Designing a nanobody against Sm D2

The target is small nuclear ribonucleoprotein Sm D2 from Parabasalia.

Target sequence: MTEDPQPEDSMEPSEMTNLQTGPMAPIVKAVYDKEPLLIALRSNRKLYGYIKAVDRHWNMILEHVIEITPTPAKPGQPAAAPIQRRINRLFLRGDNVICIYPNPKPIENSA

Starting nanobody, numbered sequentially rather than by an antibody scheme: EVQLVESGGGVVQPGGSLRLSCVASRIIVSGYSMAWYRQTPGNQRDWLATIYPRGLEIYADSVKGRFTVSRDNAKNTVYLQMNSLRPEDTALYYCRDEDLGYWGQGTLVTVSS

Co-folded model of the target and the binder:
Amino acid sequence: MTEDPQPEDSMEPSEMTNLQTGPMAPIVKAVYDKEPLLIALRSNRKLYGYIKAVDRHWNMILEHVIEITPTPAKPGQPAAAPIQRRINRLFLRGDNVICIYPNPKPIENSA
Amino acid sequence: EVQLVESGGGVVQPGGSLRLSCVASRIIVSGYSMAWYRQTPGNQRDWLATIYPRGLEIYADSVKGRFTVSRDNAKNTVYLQMNSLRPEDTALYYCRDEDLGYWGQGTLVTVSS
């Protein structure tokens, strides 16, 4: 049975506690600490920004997002910077998410 | 108007290291996506690295593991640390503000034996 959506601003305290002890724990910590996350999407894009709210199905409200779209390398052409777009706030469906990097490192596996 | 001034270029032997600097005016570098590019004569500028607000760094495959982009917010300066330099790294190196589209004038790096 699908329940009505919770308010988008926060998880219930019991839901956050349950997630803090499982595989979601590093992501929940980053949400509490207000640290940015890198989110890989099925569309070969990455989102770099802050999770304002998340539910158990990985549906998210994101803020201060930089969307990073790789520029495909073509033979004989110079390397080109990824295309970036700033998005102040966005709703992301969890089924678009491949993975989340809670401490984005200086060098990613492929751009 | 935004100004970006690169420095630190010079002549270095293969295998050597250099650190380039890009001092910005009229912007706070930590609020912008700042990038390094390079150009050889007759060719388009090649993207090398970008540092994003709050610290994410991405690199072109040709320089991963050898070059590191960073910044010092107190000095309003972006750096490119270049290690294990090769003759093919010889180029004019540019700093760019990727959000606003401003370029510096460039600093020349020559890698020769």

All structures and binding effects here are computed predictions, not experimental findings.

Trial 1 puts tyrosine in place of the binder's Leu56, in CDR2, and predicted affinity falls sharply. Leucine lies against the target's Leu38, Tyr48 and Pro104, with a backbone hydrogen bond to Tyr48. The variant cannot be placed reliably, so no new contacts explain the loss. The starting design remains the baseline, the best design so far.

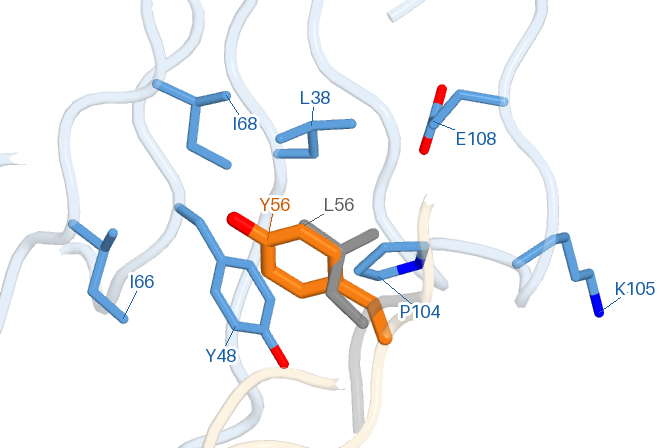
Tyrosine in place of Leu56, overlaid on the earlier pose near Leu38, Tyr48 and Pro104, with the old side chain gray, the new one orange and target residues blue. Each close-up shows one of several predicted models, with close polar atoms joined by dashes; the text counts only contacts that most of the models share.

With methionine in place of Ile58, also in CDR2, trial 2 is predicted to improve binding. Isoleucine only grazes the target's Pro82, whereas methionine rests against both Pro82 and Ile68. Its longer, flexible chain probably reaches nonpolar surface that branched isoleucine cannot. Met58 joins the baseline.

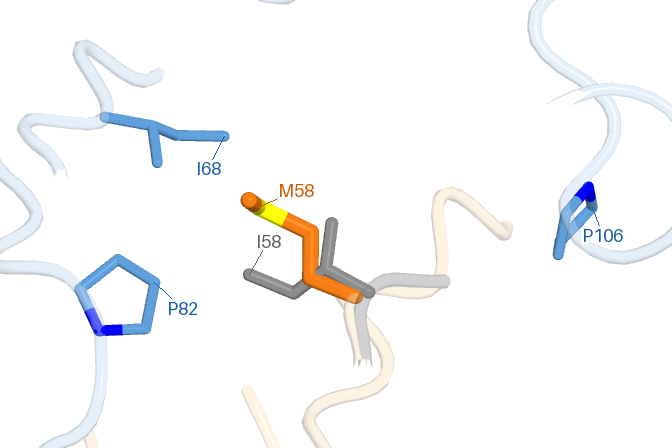
Methionine in place of Ile58, with target Ile68, Pro82 and Pro106.

Trial 3 places tryptophan at Tyr32 in CDR1, and predicted affinity is essentially unchanged. Either ring merely brushes the target's Arg86. Elsewhere, binder Tyr52 loses contact with target Gln84, and binder Arg54 loses a hydrogen bond to target Tyr48. Tyr32 stays.

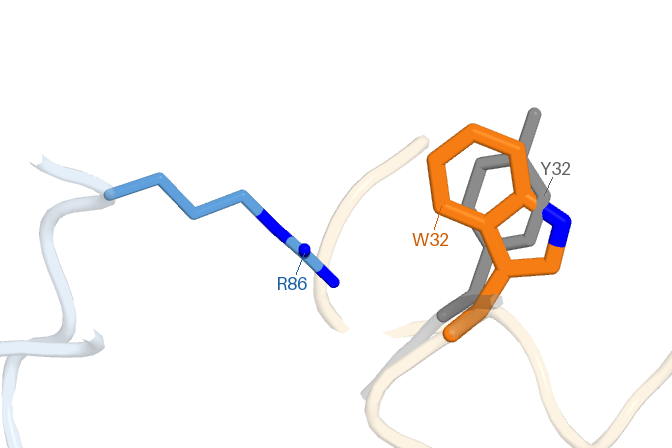
Tryptophan in place of Tyr32, beside target Arg86.

Trial 4 introduces glutamate in place of both Ser33 in CDR1 and Gly55 in CDR2, and the design is much less likely to bind, by the model. In the baseline, serine hydrogen-bonds to the target's Gln84 and glycine sits lightly against its Tyr48. No dependable pose emerges. The added charges may be hard to accommodate, but their effects cannot be separated, and both are dropped.

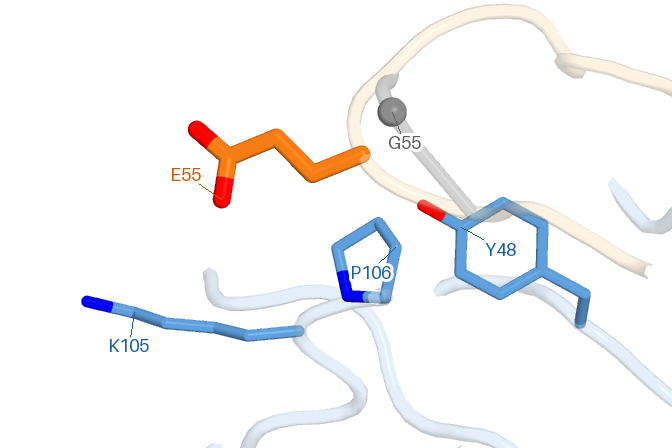
Glutamate in place of Gly55, overlaid on the earlier pose near target Tyr48, Lys105 and Pro106.

In trial 5, glycine replaces Ser33 and arginine replaces Tyr52 in CDR2, and predicted affinity is far lower. Glycine cannot make serine's side-chain hydrogen bond, and arginine puts a charge where a ring lay against the target's Ile66, Ile68 and Gln84. Either could matter, but the pose is too uncertain to tell. Neither is kept.

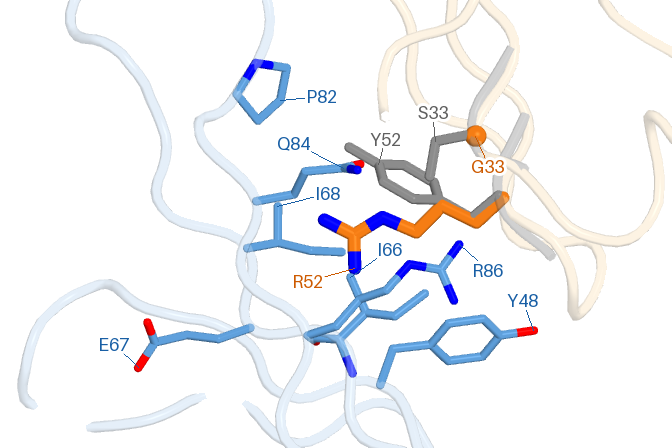
Arginine in place of Tyr52 and glycine in place of Ser33, overlaid on the earlier pose near target Ile66, Ile68 and Gln84.

Trial 6 combines isoleucine in place of Gly55 with asparagine in place of Glu98 in CDR3, and predicted affinity rises. Both old residues made only glancing contact. Ile55 meets the target's Pro104 and forms a backbone hydrogen bond to Tyr48, while Asn98 forms one to Gln84. Nearby, binder Pro53 gains a bond to target Tyr48, and binder Arg54 trades its bonds there for a salt bridge with Glu35 and contact with Pro36. Neither edit can be credited alone, and both enter the baseline.

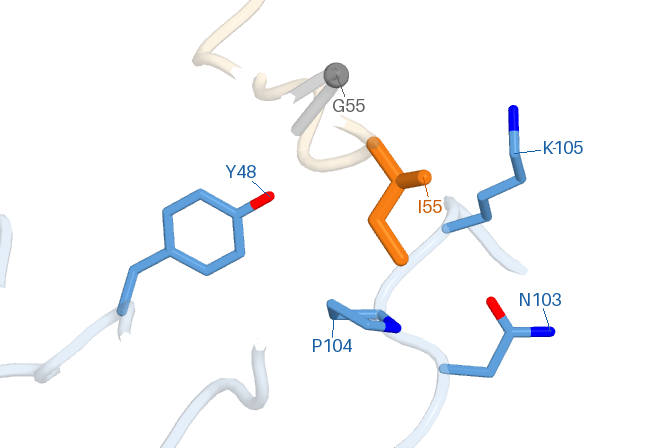
Isoleucine in place of Gly55, with target Tyr48 and Pro104.

Asparagine in place of Asp99 in CDR3, trial 7, is predicted to impair binding severely. The hydrogen bond to the target's Gln84 survives, but the salt bridge to Arg86 disappears, as do the links from binder Asp46 to target Ala79 and binder Arg54 to target Glu35. Since the two side chains are nearly the same shape, charge is the likely difference. Asp99 stays.

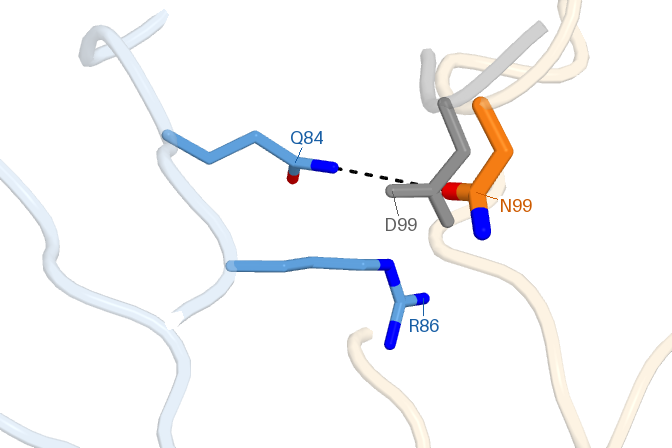
Asparagine in place of Asp99, with target Gln84 and Arg86.

Trial 8 pairs threonine in place of Ser33 with asparagine in place of Asp99, and predicted affinity drops steeply. By now serine only skims the target's Ile66, Gln84 and Arg86. The variant has no trustworthy pose and is discarded. Asn99 is costly by itself, so little is learned about threonine.

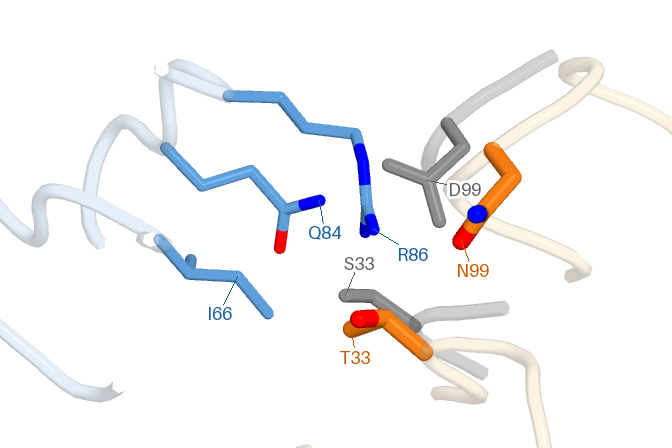
Threonine in place of Ser33 and asparagine in place of Asp99, with target Ile66, Gln84 and Arg86.

Trial 9 puts proline in place of Ser33, and predicted affinity is much lower. Proline presses against the target's Gln84, while binder Asp99 loses its hydrogen bond to that residue. The ring may disturb this polar cluster, so a gained contact need not be a benefit. Serine remains.

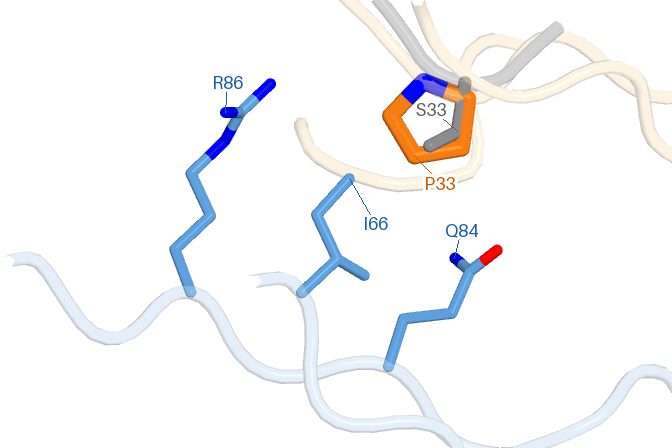
Proline in place of Ser33, with target Ile66, Gln84 and Arg86.

With phenylalanine in place of Leu56 and asparagine in place of Asp99, trial 10 is far less likely to bind, by the model. No reliable pose shows what becomes of leucine's contacts. Losing the charge opposite the target's Arg86 could suffice, so phenylalanine cannot be judged separately. Both edits are dropped.

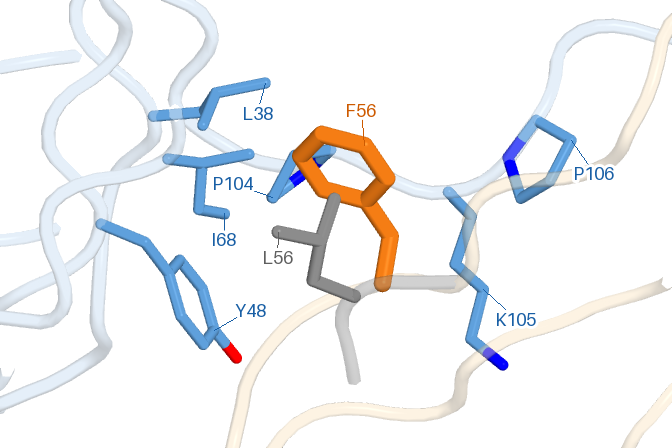
Phenylalanine in place of Leu56, overlaid on the earlier pose near target Leu38, Tyr48 and Pro104.

Trial 11 substitutes leucine for Ile55, and predicted affinity holds about level. Leucine keeps the backbone bond to the target's Tyr48 and the contact with Pro104, and also reaches Pro36. Either aliphatic shape seems to serve, and Ile55 is retained.

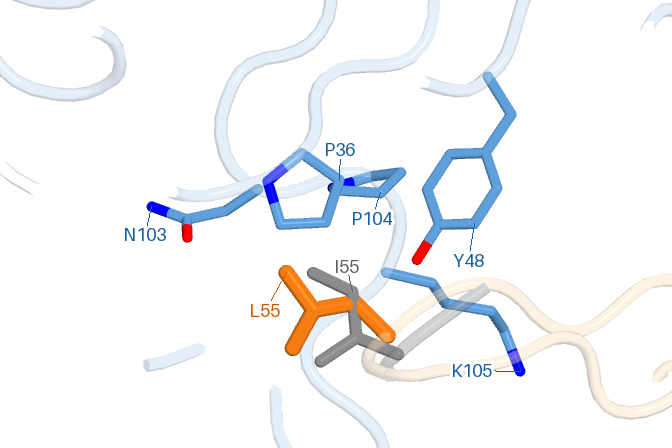
Leucine in place of Ile55, with target Pro36, Tyr48 and Pro104.

Proline in place of Arg54 in CDR2, trial 12, is predicted to improve binding. The salt bridge to the target's Glu35 goes, but proline keeps contact with Pro36 and adds Tyr48. Binder Tyr52 regains target Gln84, although Pro53 loses its bond to target Tyr48 and Ile55 leaves target Pro104. A compact ring that stiffens the loop may be worth more than a flexible salt bridge. Pro54 is carried forward.

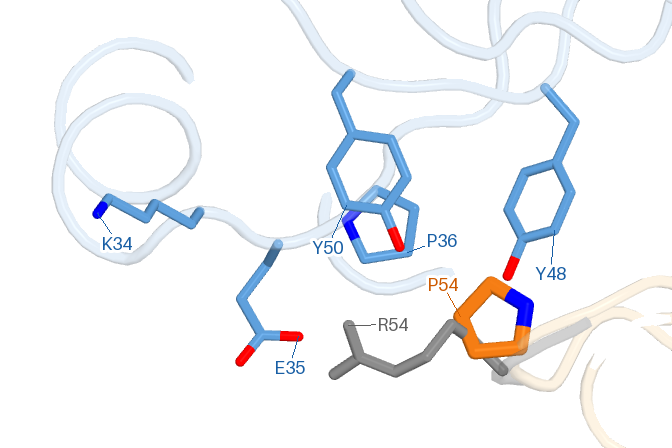
Proline in place of Arg54, with target Glu35, Pro36 and Tyr48.

In trial 13, leucine replaces Pro54, and predicted affinity falls a long way. Leucine touches the target's Pro36 but not Tyr48, and the neighboring contacts revert to their pattern before proline. Nonpolar character alone thus seems insufficient, and leucine offers neither proline's rigidity nor arginine's salt bridge. Pro54 stays.

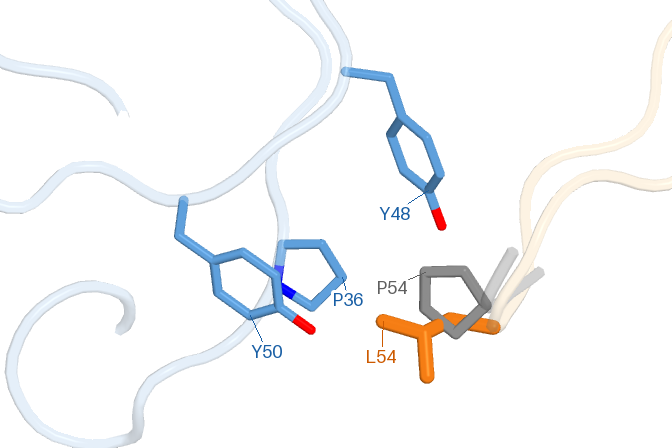
Leucine in place of Pro54, with target Pro36, Tyr48 and Tyr50.

Trial 14 puts glycine in place of Ser30 and asparagine in place of Tyr32, both in CDR1, with little change in predicted affinity. Position 30 has no persistent contact either way, and position 32 still just brushes the target's Arg86. Hydrogen bonds from binder Asp46 and Asn98 are lost without evident cost. Neither edit is adopted.

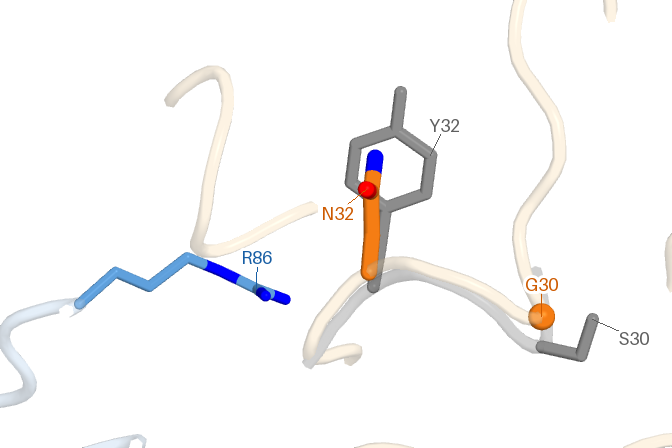
Asparagine in place of Tyr32 and glycine in place of Ser30, near target Arg86.

Trial 15 returns to tyrosine in place of Leu56, and predicted affinity is about the same as the baseline's. Tyrosine keeps all of leucine's contacts and reaches the target's Ile68, which binder Met58 gives up. The contrast with trial 1 suggests that tolerance for this ring depends on the surrounding residues, several of which have changed. Leu56 remains.

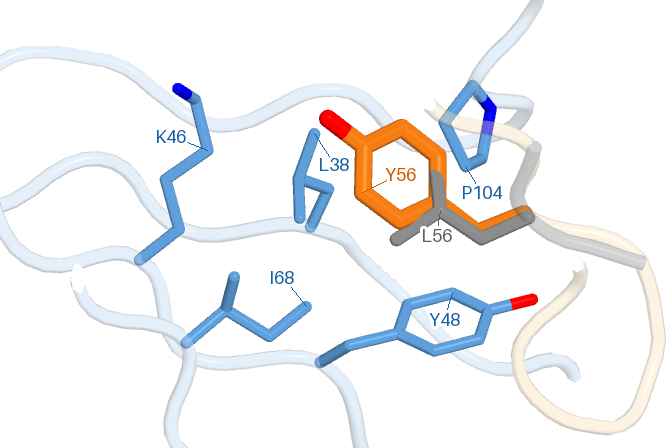
Tyrosine in place of Leu56, with target Leu38, Tyr48, Ile68 and Pro104.

Tryptophan in place of Tyr59 in CDR2, trial 16, leaves predicted affinity steady. Tyrosine skims the target's Ile107 and Asn109. With tryptophan, a hydrogen bond joins the backbones at Ile107, and binder Met58 reaches target Glu108. These contacts with the target's tail apparently add little, and Tyr59 is kept.

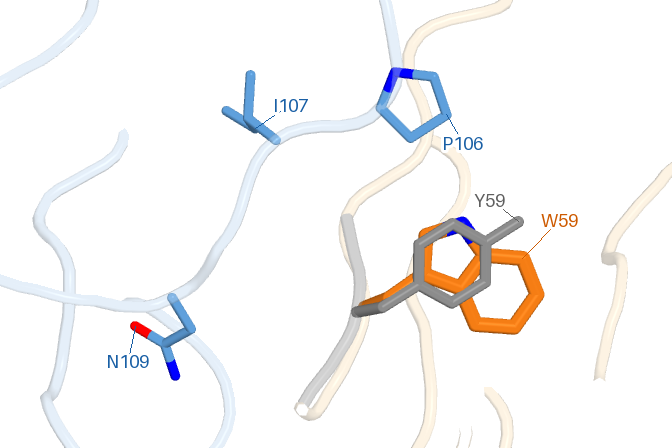
Tryptophan in place of Tyr59, with target Pro106, Ile107 and Asn109.

Trial 17 reverses a CDR2 charge with arginine in place of Glu57, and predicted affinity hardly moves. Both lie against the target's Pro106, and arginine adds a salt bridge to Glu108. Such a pair, if exposed to water, may yield little net gain. Glu57 stays.

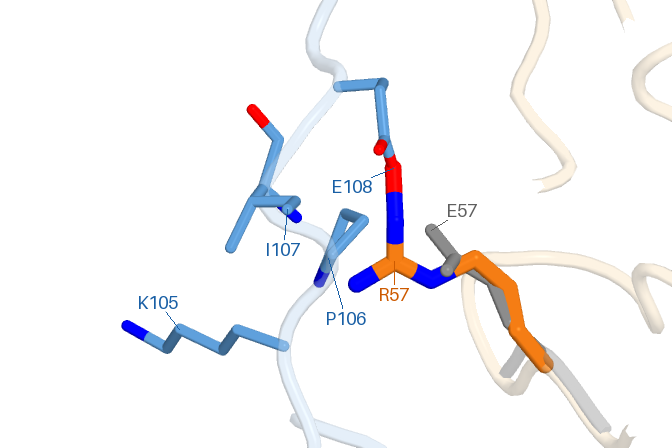
Arginine in place of Glu57, with target Pro106 and Glu108.

Trial 18 puts valine in place of Leu56, and predicted affinity is far lower. Valine still meets the target's Tyr48 and Pro104, but loses Leu38 and the backbone bond to Tyr48, and the binder shifts. It is probably too short for a site that leucine and tyrosine can both span. The edit is dropped.

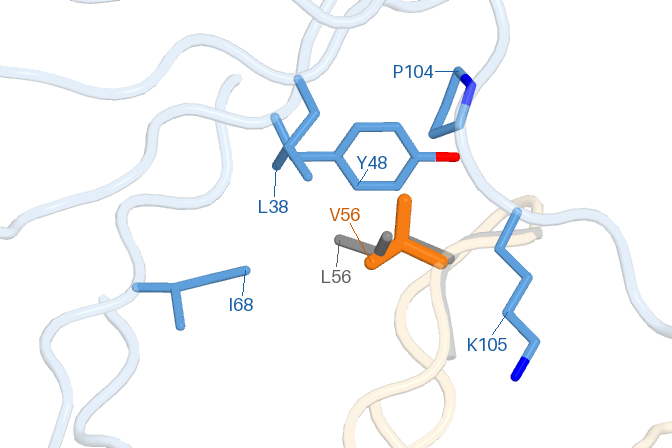
Valine in place of Leu56, with target Leu38, Tyr48 and Pro104.

The best design overall comes from trial 12 and carries Pro54, Ile55, Met58 and Asn98. Its predicted affinity is much higher than the starting design's, and its interface is modelled with moderate confidence.

Final sequence: EVQLVESGGGVVQPGGSLRLSCVASRIIVSGYSMAWYRQTPGNQRDWLATIYPPILEMYADSVKGRFTVSRDNAKNTVYLQMNSLRPEDTALYYCRDNDLGYWGQGTLVTVSS

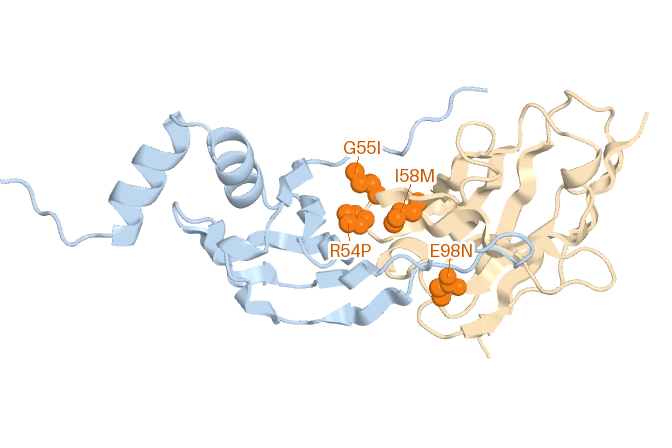
The final complex, with the target pale blue, the binder pale orange and side chains that differ from the start as orange spheres.

For this target, the predictions favor a largely nonpolar CDR2 against the strands bearing Leu38, Tyr48, Ile66 and Ile68 and the nearby prolines. In the binder, that means proline at 54, leucine's reach at 56 and methionine at 58, alongside the retained Tyr52 and either isoleucine or leucine at 55. They also favor a polar anchor at the target's Gln84 and Arg86, above all the negative charge of binder Asp99, accompanied by Asn98, Ser33 and the backbone of Gly31. Binder framework residues Gln44, Asp46 and Trp47 meet the target's loop from Pro78 to Pro82, though no trial tests them.

The predictions argue against neutralizing the binder's Asp99, shortening Leu56 to valine, or placing leucine at 54 or proline at 33. The substitutions tried at binder positions 30, 32, 57 and 59 make little predicted difference, even where they add a contact.